# Reading a nanobody interface on the toxin ParE

The surface this nanobody covers on ParE1/3/4, a toxin from Pseudomonadota, consists of two helices and the N-terminal strand. It offers aliphatic side chains and a tryptophan, bordered by polar and charged groups.

Target sequence: MILLSPDAVEDVERLRLFLDQHSPVAAQRALASIWRAIERLEEFPDLGMQTEDAELRQIVVRFGASGYIVRYAVLAEARDILITRTAARPARRTSERSQ

Starting nanobody: QVQLVESGGGSVQAGGSLRLSCVASGDTFRIQNIGWFRQAPGKEREGVAALLKLFGITYYADSVKGRFTVSLDNAKNTVYLQMNSLKPEDTALYYCAAAVYRPPKFGPEESIDYWGQGTQVTVSA

The two are predicted to dock like this:
């Protein structure tokens, strides 16, 4: 089962508002891509890379030239997925060779 | 604490339309999945339509796809179910249902945090 923390909800709401200023269509597609990546964690809880916090993992969601980070924990009971944060990738070159 | 109150049920001829409303009140800021279940006489309750507010994702049961539309009025904390091209097999008690931090799909009934009282829809042949 997938759970979102209050912080993760707020992060996604902020991201949506920011993206809507540029393109509502692109915003919806980015959010759909983020959600699709989150859904995969239910089947593959260990997909994300471990962070500096041993209890937290993260995945990178690519969307065009942009990238998003989803941080999550796998809870011991039933292996539920707690989404703790969602953010645009830090200001870096987004020079991945297109995927 | 969240309370869900449905309205808009009634009787209609096959091919007709109805719009159900569900008003949410109380501590609603944490509701991320809201939608509709239905229970026909002698059958198990089944998911009909759901809205994941945060990501703008909607889900429909195959039996209602193309005929029913779920929508949200955030200003009124109200979820609607527009039901078009109604059939006798749509006759059921319709429940508004909400989940906090839950999957966007029709989760098991055990994963639903809040239920409305139900509103009856009857479709005559």
């Amino acid at each position: 089962m997938i759970l979102l923390s209050p912080d993760a909800v707020e992060d996604v709401e902020r991201l949506r508002l920011f993206l809507d200023q540029h393109s509502p269509v692109a915003a919806q597609r980015a959010l759909a891509s983020i959600w699709r990546a989150i859904e995969r964690l239910e089947e593959f809880p260990d997909l994300g890379m471990q962070t500096e916090d041993a209890e937290l993992r993260q995945i990178v969601v690519r969307f065009g030239a942009s990238g998003y980070i989803v941080r999550y924990a796998v809870l011991a009971e039933a292996r539920d997925i707690l989404i703790t944060r969602t953010a645009a990738r830090p200001a870096r070159r987004t020079s991945e060779r297109s995927q | 604490q969240v309370q869900l109150v449905e309205s808009g049920g009634g009787s209609v001829q096959a091919g007709g339309s109805l719009r159900l409303s569900c008003v949410a009140s109380g501590d609603t800021f944490r509701i991320q999945n809201i939608g509709w279940f239905r229970q026909a006489p002698g059958k198990e309750r089944e998911g009909v339509a759901a809205l994941l507010k945060l990501f703008g994702i909607t889900y429909y049961a195959d039996s209602v796809k193309g005929r029913f539309t779920v929508s949200l009025d955030n200003a009124k904390n109200t979820v609607y179910l527009q039901m078009n091209s109604l059939k006798p097999e749509d006759t059921a008690l319709y429940y508004c249902a909400a989940a906090v931090y839950r999957p966007p799909k029709f989760g098991p009934e055990e994963s639903i945090d809040y239920w409305g009282q139900g509103t009856q829809v009857t479709v005559s042949a």

Numbering runs sequentially along each chain, not by an antibody scheme. Every structure and binding change here is a computational prediction rather than an observation.

At the start, the binder's CDR2 loop supplies most contacts: Leu52, Phe55, Ile57 and Tyr59 surround target Trp35, while Leu54 lies against the first helix. CDR3 reaches the N-terminal strand. Each round modifies the running best and is compared with it.

## Round 1: F55Y + I57V + Y59F

What happens if CDR2 gains one hydroxyl, loses another and sheds a methyl group?

Prediction: The variant is predicted to bind much worse. In the starting design, Phe55 nestles among target Leu4, Val12, Leu31 and Trp35, Ile57 touches Trp35, and Tyr59 hydrogen-bonds to Trp35 and Glu39. The variant has no reliable placement. Burying a hydroxyl at 55 or deleting those bonds at 59 could be responsible.

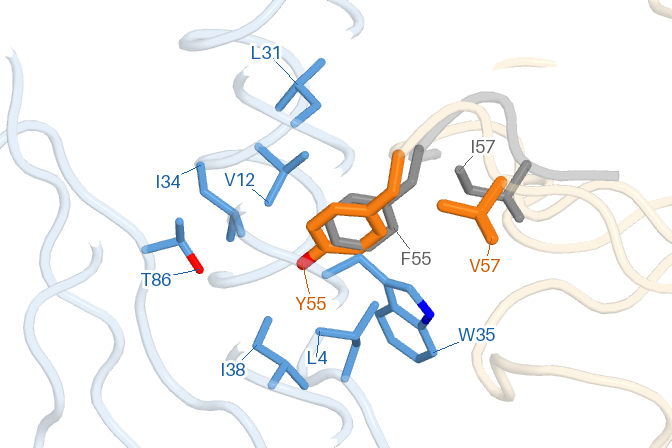
F55Y and I57V near target Leu4, Val12, Leu31 and Trp35, with old side chains gray, new ones orange and target residues blue. Throughout, dashed lines are the polar contacts of just the one model drawn; the text counts only contacts that most of the models share.

## Round 2: Y101F + P103I

How does a more hydrophobic CDR3 fare?

Prediction: The predicted effect is positive, and this becomes the running best. Position 101 trades target Leu3 and Val9 for Pro6. Where Pro103 only grazed target Ile2, Ile103 forms a backbone hydrogen bond with it and contacts Leu4 and Trp35. Proline lacks an amide hydrogen, so replacing it may permit strand pairing, though neither substitution is tested alone.

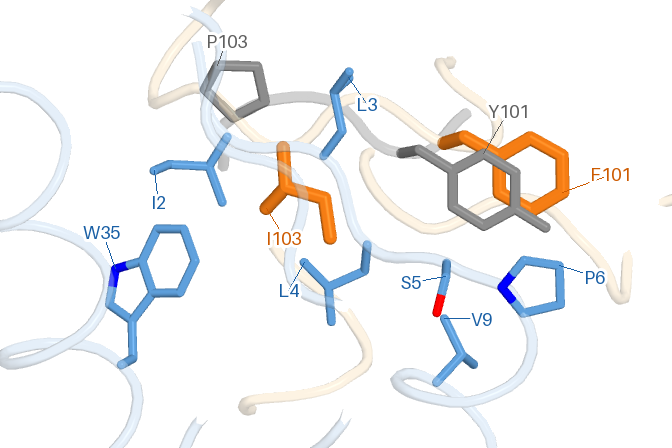
Y101F and P103I beside target Ile2, Leu4, Pro6 and Trp35.

## Round 3: F55M + G56L + P104I

What follows from putting aliphatic side chains in place of a phenylalanine, a glycine and a proline?

Prediction: The change is predicted to diminish binding sharply. Phe55 fills a hydrophobic patch that now includes target Ile38, Gly56 skims Arg16 and Gln28, and binder Pro104 has no regular partner. No dependable pose emerges afterward, perhaps because methionine fills the patch poorly or leucine crowds the turn.

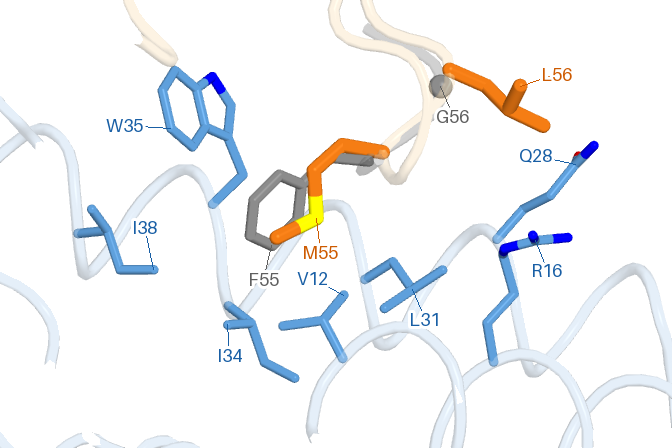
F55M and G56L near target Val12, Arg16, Gln28 and Trp35.

## Round 4: L54W + I57P

What do a bulky ring and a proline do to CDR2?

Prediction: The predicted effect is strongly negative. Leu54 fits against target Val9, Val12 and Glu13, and Ile57 against Ala32 and Trp35. The new arrangement is too uncertain to read. Tryptophan may be oversized, and proline may distort the loop.

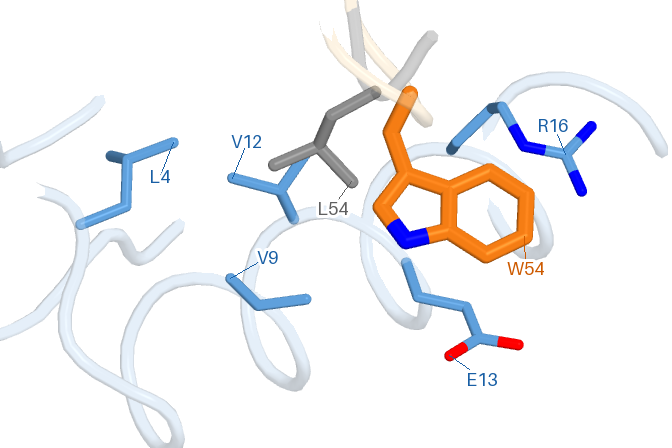
L54W beside target Val9, Val12 and Glu13.

## Round 5: L52F + L54M + Y59K

How does CDR2 respond to replacing two leucines and a tyrosine?

Prediction: This design is predicted to bind far worse. Leu52 and Tyr59 normally flank target Trp35, with Leu54 on the other helix. Lysine could in principle pair with target Glu39, but no trustworthy pose supports that. Disturbing both sides of the tryptophan is a plausible cost.

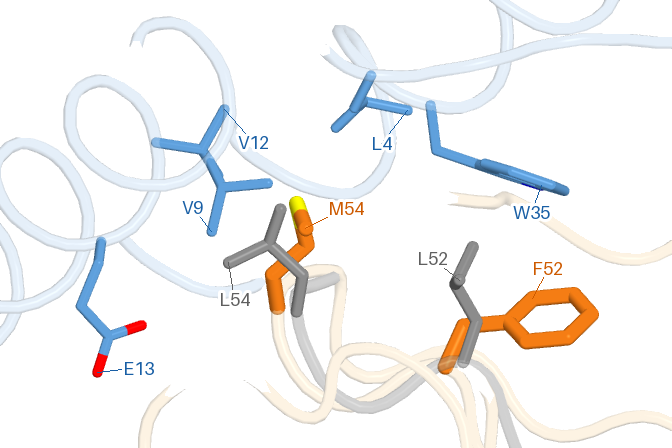
L52F and L54M near target Val9, Val12 and Trp35.

## Round 6: Q32R + I57V + R102E

What if CDR1 gains a positive charge, CDR2 loses a methyl and CDR3 reverses a charge?

Prediction: The combination is predicted to boost binding greatly and becomes the running best. Binder Arg32 keeps glutamine's contact with target Val9, and Val57 keeps isoleucine's with Ala32 and Trp35. Glu102 lies on Trp35, whereas arginine touched Met1 and Leu3. Binder Ile103 loses its bond to Ile2 and its Leu4 contact, and Phe55 loses Leu31. These contacts do not explain the gain, but valine at 57 is evidently tolerated here.

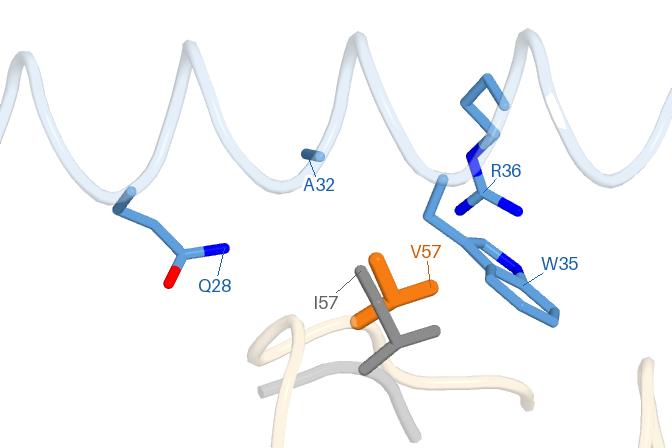
I57V beside target Ala32 and Trp35.

## Round 7: R32Q + K53L + Y59T

What comes of removing two positive charges and an aromatic ring?

Prediction: The predicted effect is large and negative, and the binder shifts. Gln32 loses target Val9, while Leu53, like the lysine, only brushes Arg16. Thr59 scarcely reaches Trp35 and makes neither of tyrosine's hydrogen bonds, suggesting that a hydroxyl needs sufficient reach.

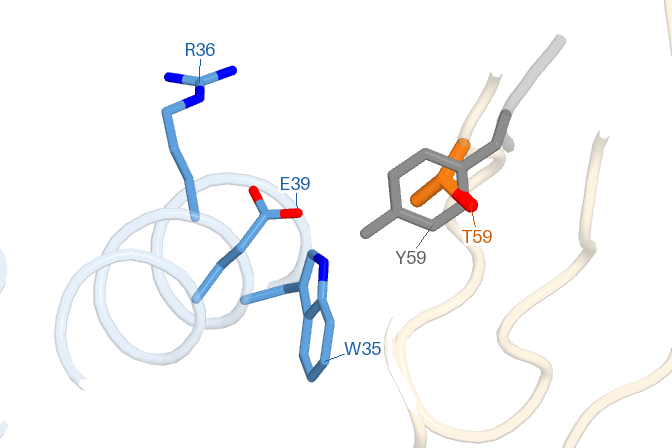
Y59T near target Trp35 and Glu39.

## Round 8: F101Y + P108R

What does a more polar CDR3 bring?

Prediction: The pair is predicted to diminish binding. Phe101 has no persistent contact by this stage, and Tyr101 just grazes target Leu3. Neither residue at 108 engages the target. Binder Glu102 moves from Trp35 to Met1 as Ile103 picks up Trp35, so the cost may lie in loop shape.

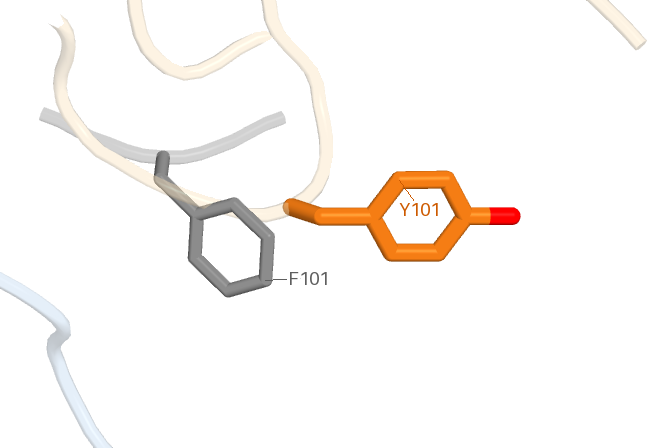
F101Y, with the old binder laid onto the new pose and no target residue close enough to draw.

## Round 9: F29L + F101Y

How does the same tyrosine fare alongside a CDR1 substitution?

Prediction: The predicted effect is neutral, so the running best stays. Position 29 remains out of contact, while Tyr101 gains target Met1. Tyrosine seems acceptable here, which casts suspicion on P108R in the previous round.

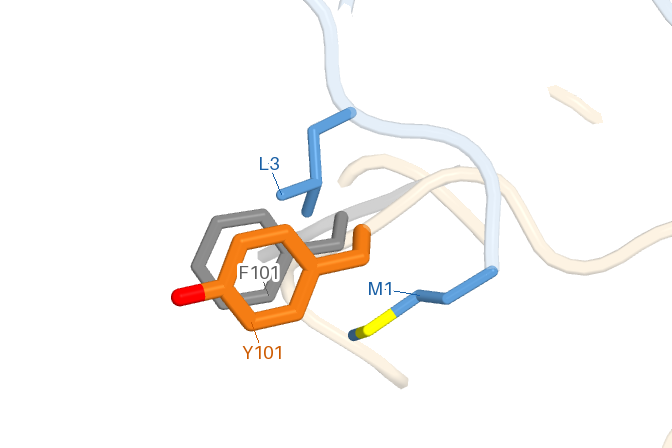
F101Y beside target Met1 and Leu3.

## Round 10: F101Y + I103T + S111R

And what about three polar substitutions in CDR3?

Prediction: The variant is predicted to bind about as well and is not kept. None of the original residues holds a steady contact. Tyr101 now meets target Met1 and Leu3, Thr103 skims Trp35, and Arg111 touches Met1 and forms a salt bridge with Glu42. Binder Arg32 loses Val9. Extra contacts at the rim need not add predicted affinity.

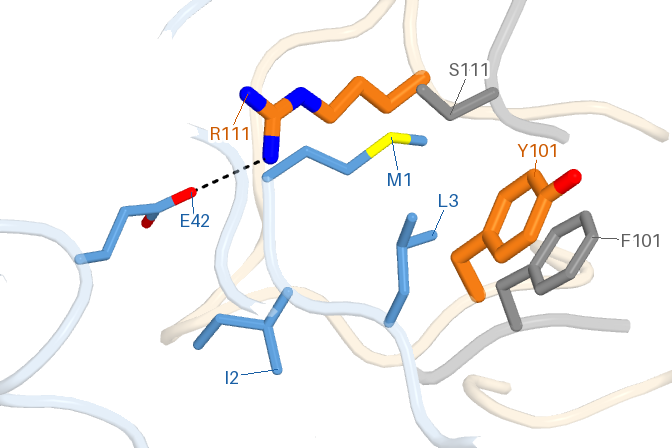
F101Y and S111R near target Met1, Leu3 and Glu42.

## Round 11: I103T + G107S

What is the effect of two small hydroxyl-bearing residues in CDR3?

Prediction: The design is predicted to bind worse. Thr103 again grazes target Trp35, position 107 stays out of contact, and binder Pro104 gains Glu42. The contacts leave the decline unexplained, though losing glycine's flexibility might matter.

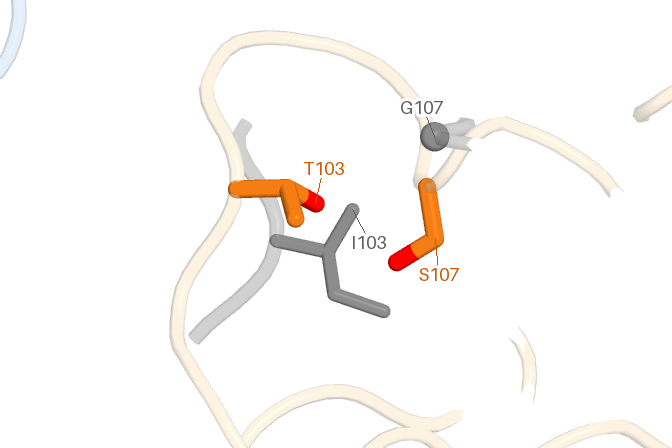
I103T and G107S, with no target residue close enough to draw.

## Round 12: L52V + G56A + E102I

How do three aliphatic replacements across two loops fare?

Prediction: They are predicted to diminish binding severely. Val52 still touches target Trp35, and Ile102 keeps Trp35 while adding Leu4. However, Ala56 lacks the backbone hydrogen bond that Gly56 makes to target Gln28, and binder Arg32 loses Val9. The added hydrophobic contact apparently cannot compensate.

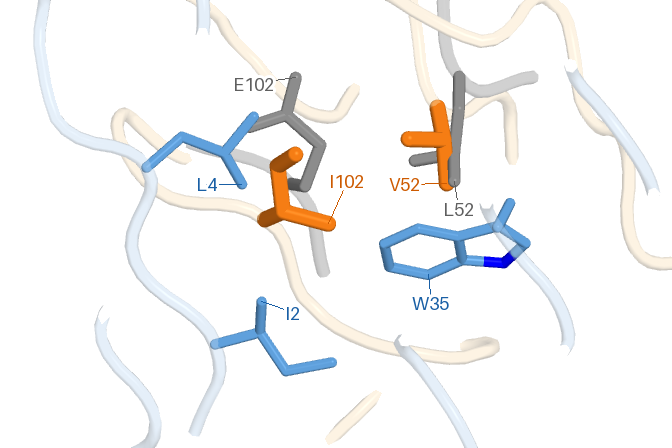
L52V and E102I near target Ile2, Leu4 and Trp35.

## Round 13: R32L + L54M + Y59N

What happens when one CDR1 and two CDR2 side chains change together?

Prediction: The predicted effect is heavily negative. Binder Arg32 and Leu54 share target Val9, and Tyr59 bonds to Trp35 and Glu39. The variant cannot be placed with confidence. Asparagine, like threonine, may be too short to stand in for tyrosine.

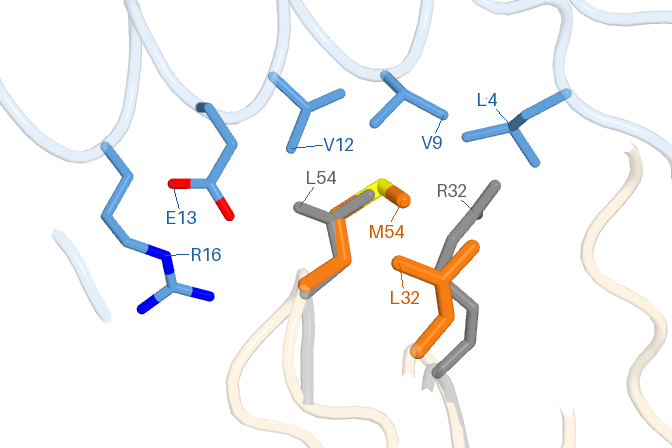
R32L and L54M near target Val9, Val12 and Glu13.

## Round 14: R32Q + V57P + S111Y

What does one substitution in each loop do?

Prediction: This variant is predicted to bind much worse. It replaces the binder residues touching target Val9 (Arg32) and target Ala32 and Trp35 (Val57), along with the unengaged Ser111. As with the earlier proline at 57, no credible pose results, hinting at a backbone problem.

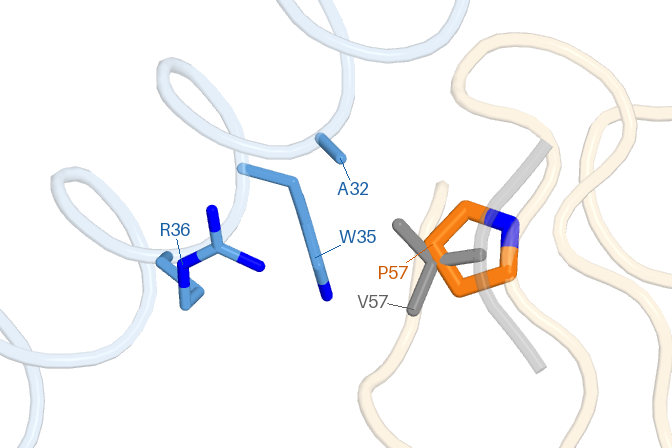
V57P near target Ala32 and Trp35.

## Round 15: L52D + P104R

What if opposite charges replace two nonpolar residues?

Prediction: The predicted effect is sharply negative. Leu52 and Pro104 both rest on target Trp35, and Pro104 also on Glu39. The variant's position is unresolved. Burying aspartate against the indole ring would probably carry a steep desolvation cost.

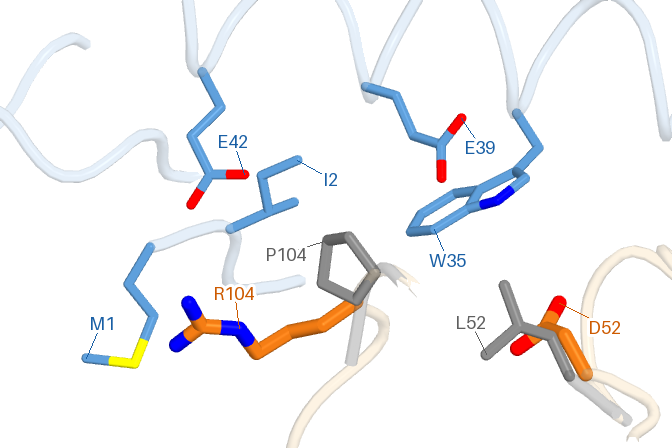
L52D and P104R near target Trp35, Glu39 and Glu42.

## Round 16: L52E + F55M + V57I

How does CDR2 fare with a longer acid, a methionine and its original isoleucine?

Prediction: The trio is predicted to diminish binding greatly. All three replaced residues contact target Trp35, and no reliable pose remains. Isoleucine has already fitted at 57, so the charge at 52 and the missing ring at 55 are likelier causes.

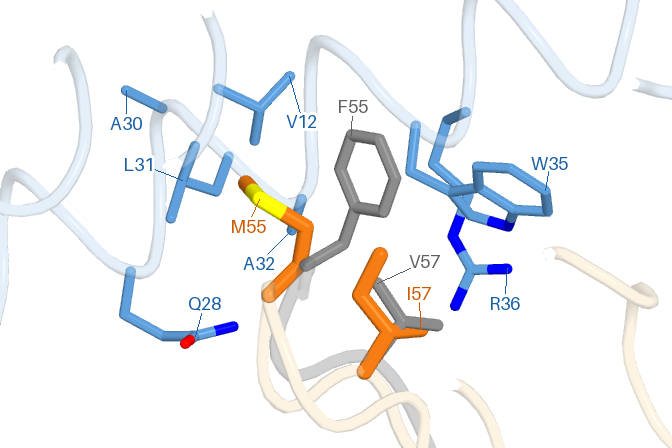
F55M and V57I near target Val12, Ala32 and Trp35, with the variant laid onto the earlier design's pose.

## Round 17: R32L + F55Y

What follows if CDR1 loses a charge while CDR2 gains a hydroxyl?

Prediction: The pair is predicted to bind far worse. Yet Leu32 keeps target Val9, and Tyr55 keeps phenylalanine's contacts, including the backbone bond to Gln28, while adding Leu31. Binder Glu102 moves from Trp35 to Leu3. Contacts alone do not explain the drop; a buried hydroxyl or the lost charge might.

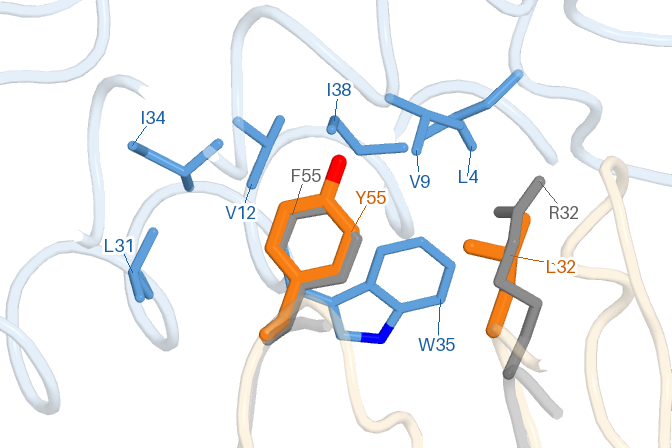
R32L and F55Y near target Val9, Val12, Leu31 and Trp35.

## Round 18: G56R + T58V

What does arginine in the CDR2 turn do, together with a nearby valine?

Prediction: The predicted effect is negative. Arg56 gives up glycine's bond to target Gln28 and forms a salt bridge with Asp20, but also presses against the like-charged Arg16. Position 58 stays unengaged. Repulsion and the lost bond may outweigh the new pairing.

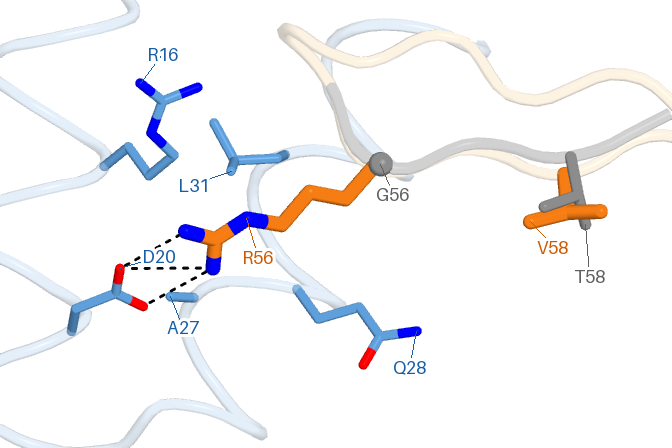
G56R and T58V near target Arg16, Asp20 and Gln28.

## Round 19: L54F + G56A

What results from enlarging two residues at the tip of CDR2?

Prediction: The change is predicted to diminish binding steeply. Phe54 retains only Val9 of leucine's three target partners, and Ala56 again forfeits the Gln28 bond. A larger side chain here covers less of the helix, suggesting that shape matters more than size.

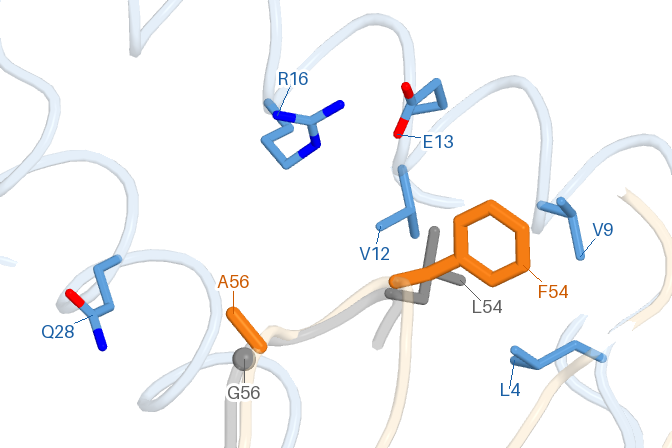
L54F and G56A near target Val9, Val12, Glu13 and Gln28.

## What this target wants

The overall best is the round 6 design, carrying Q32R + I57V + Y101F + R102E + P103I. It is predicted to bind far better than the start, with moderate confidence in the modelled interface.

Final nanobody: QVQLVESGGGSVQAGGSLRLSCVASGDTFRIRNIGWFRQAPGKEREGVAALLKLFGVTYYADSVKGRFTVSLDNAKNTVYLQMNSLKPEDTALYYCAAAVFEIPKFGPEESIDYWGQGTQVTVSA

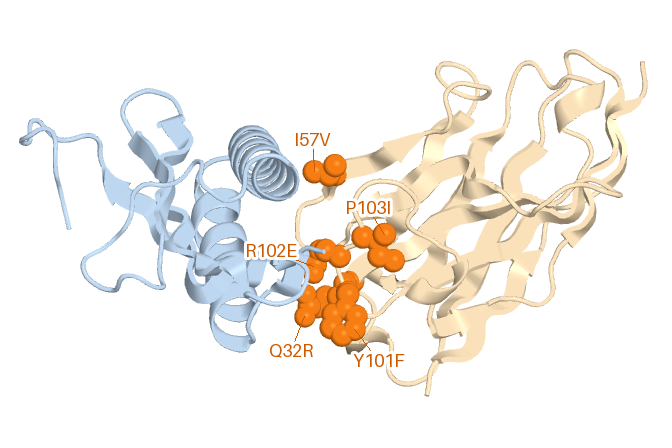
The whole final complex, with the target pale blue, the binder pale orange and side chains that differ from the start as orange spheres.

Because substitutions always come in groups, individual preferences remain inferences. The predictions favor a binder that surrounds target Trp35 with nonpolar Leu52, phenylalanine at 55, and valine or isoleucine at 57. Tyr59 provides the reach to hydrogen-bond with Trp35 and Glu39. On the first helix, they favor Leu54 against target Val9, Val12 and Glu13, with binder Arg32 beside Val9. Glycine at 56 preserves a backbone bond to target Gln28.

In CDR3, Glu102 and Pro104 complete the cover over Trp35, while position 101 accepts either phenylalanine or tyrosine. The predictions discourage acids at 52, large rings at 54, tyrosine or methionine at 55, side chains at 56, proline at 57 and loss of the tyrosine at 59. They favor keeping the CDR2 core intact over collecting contacts at the rim.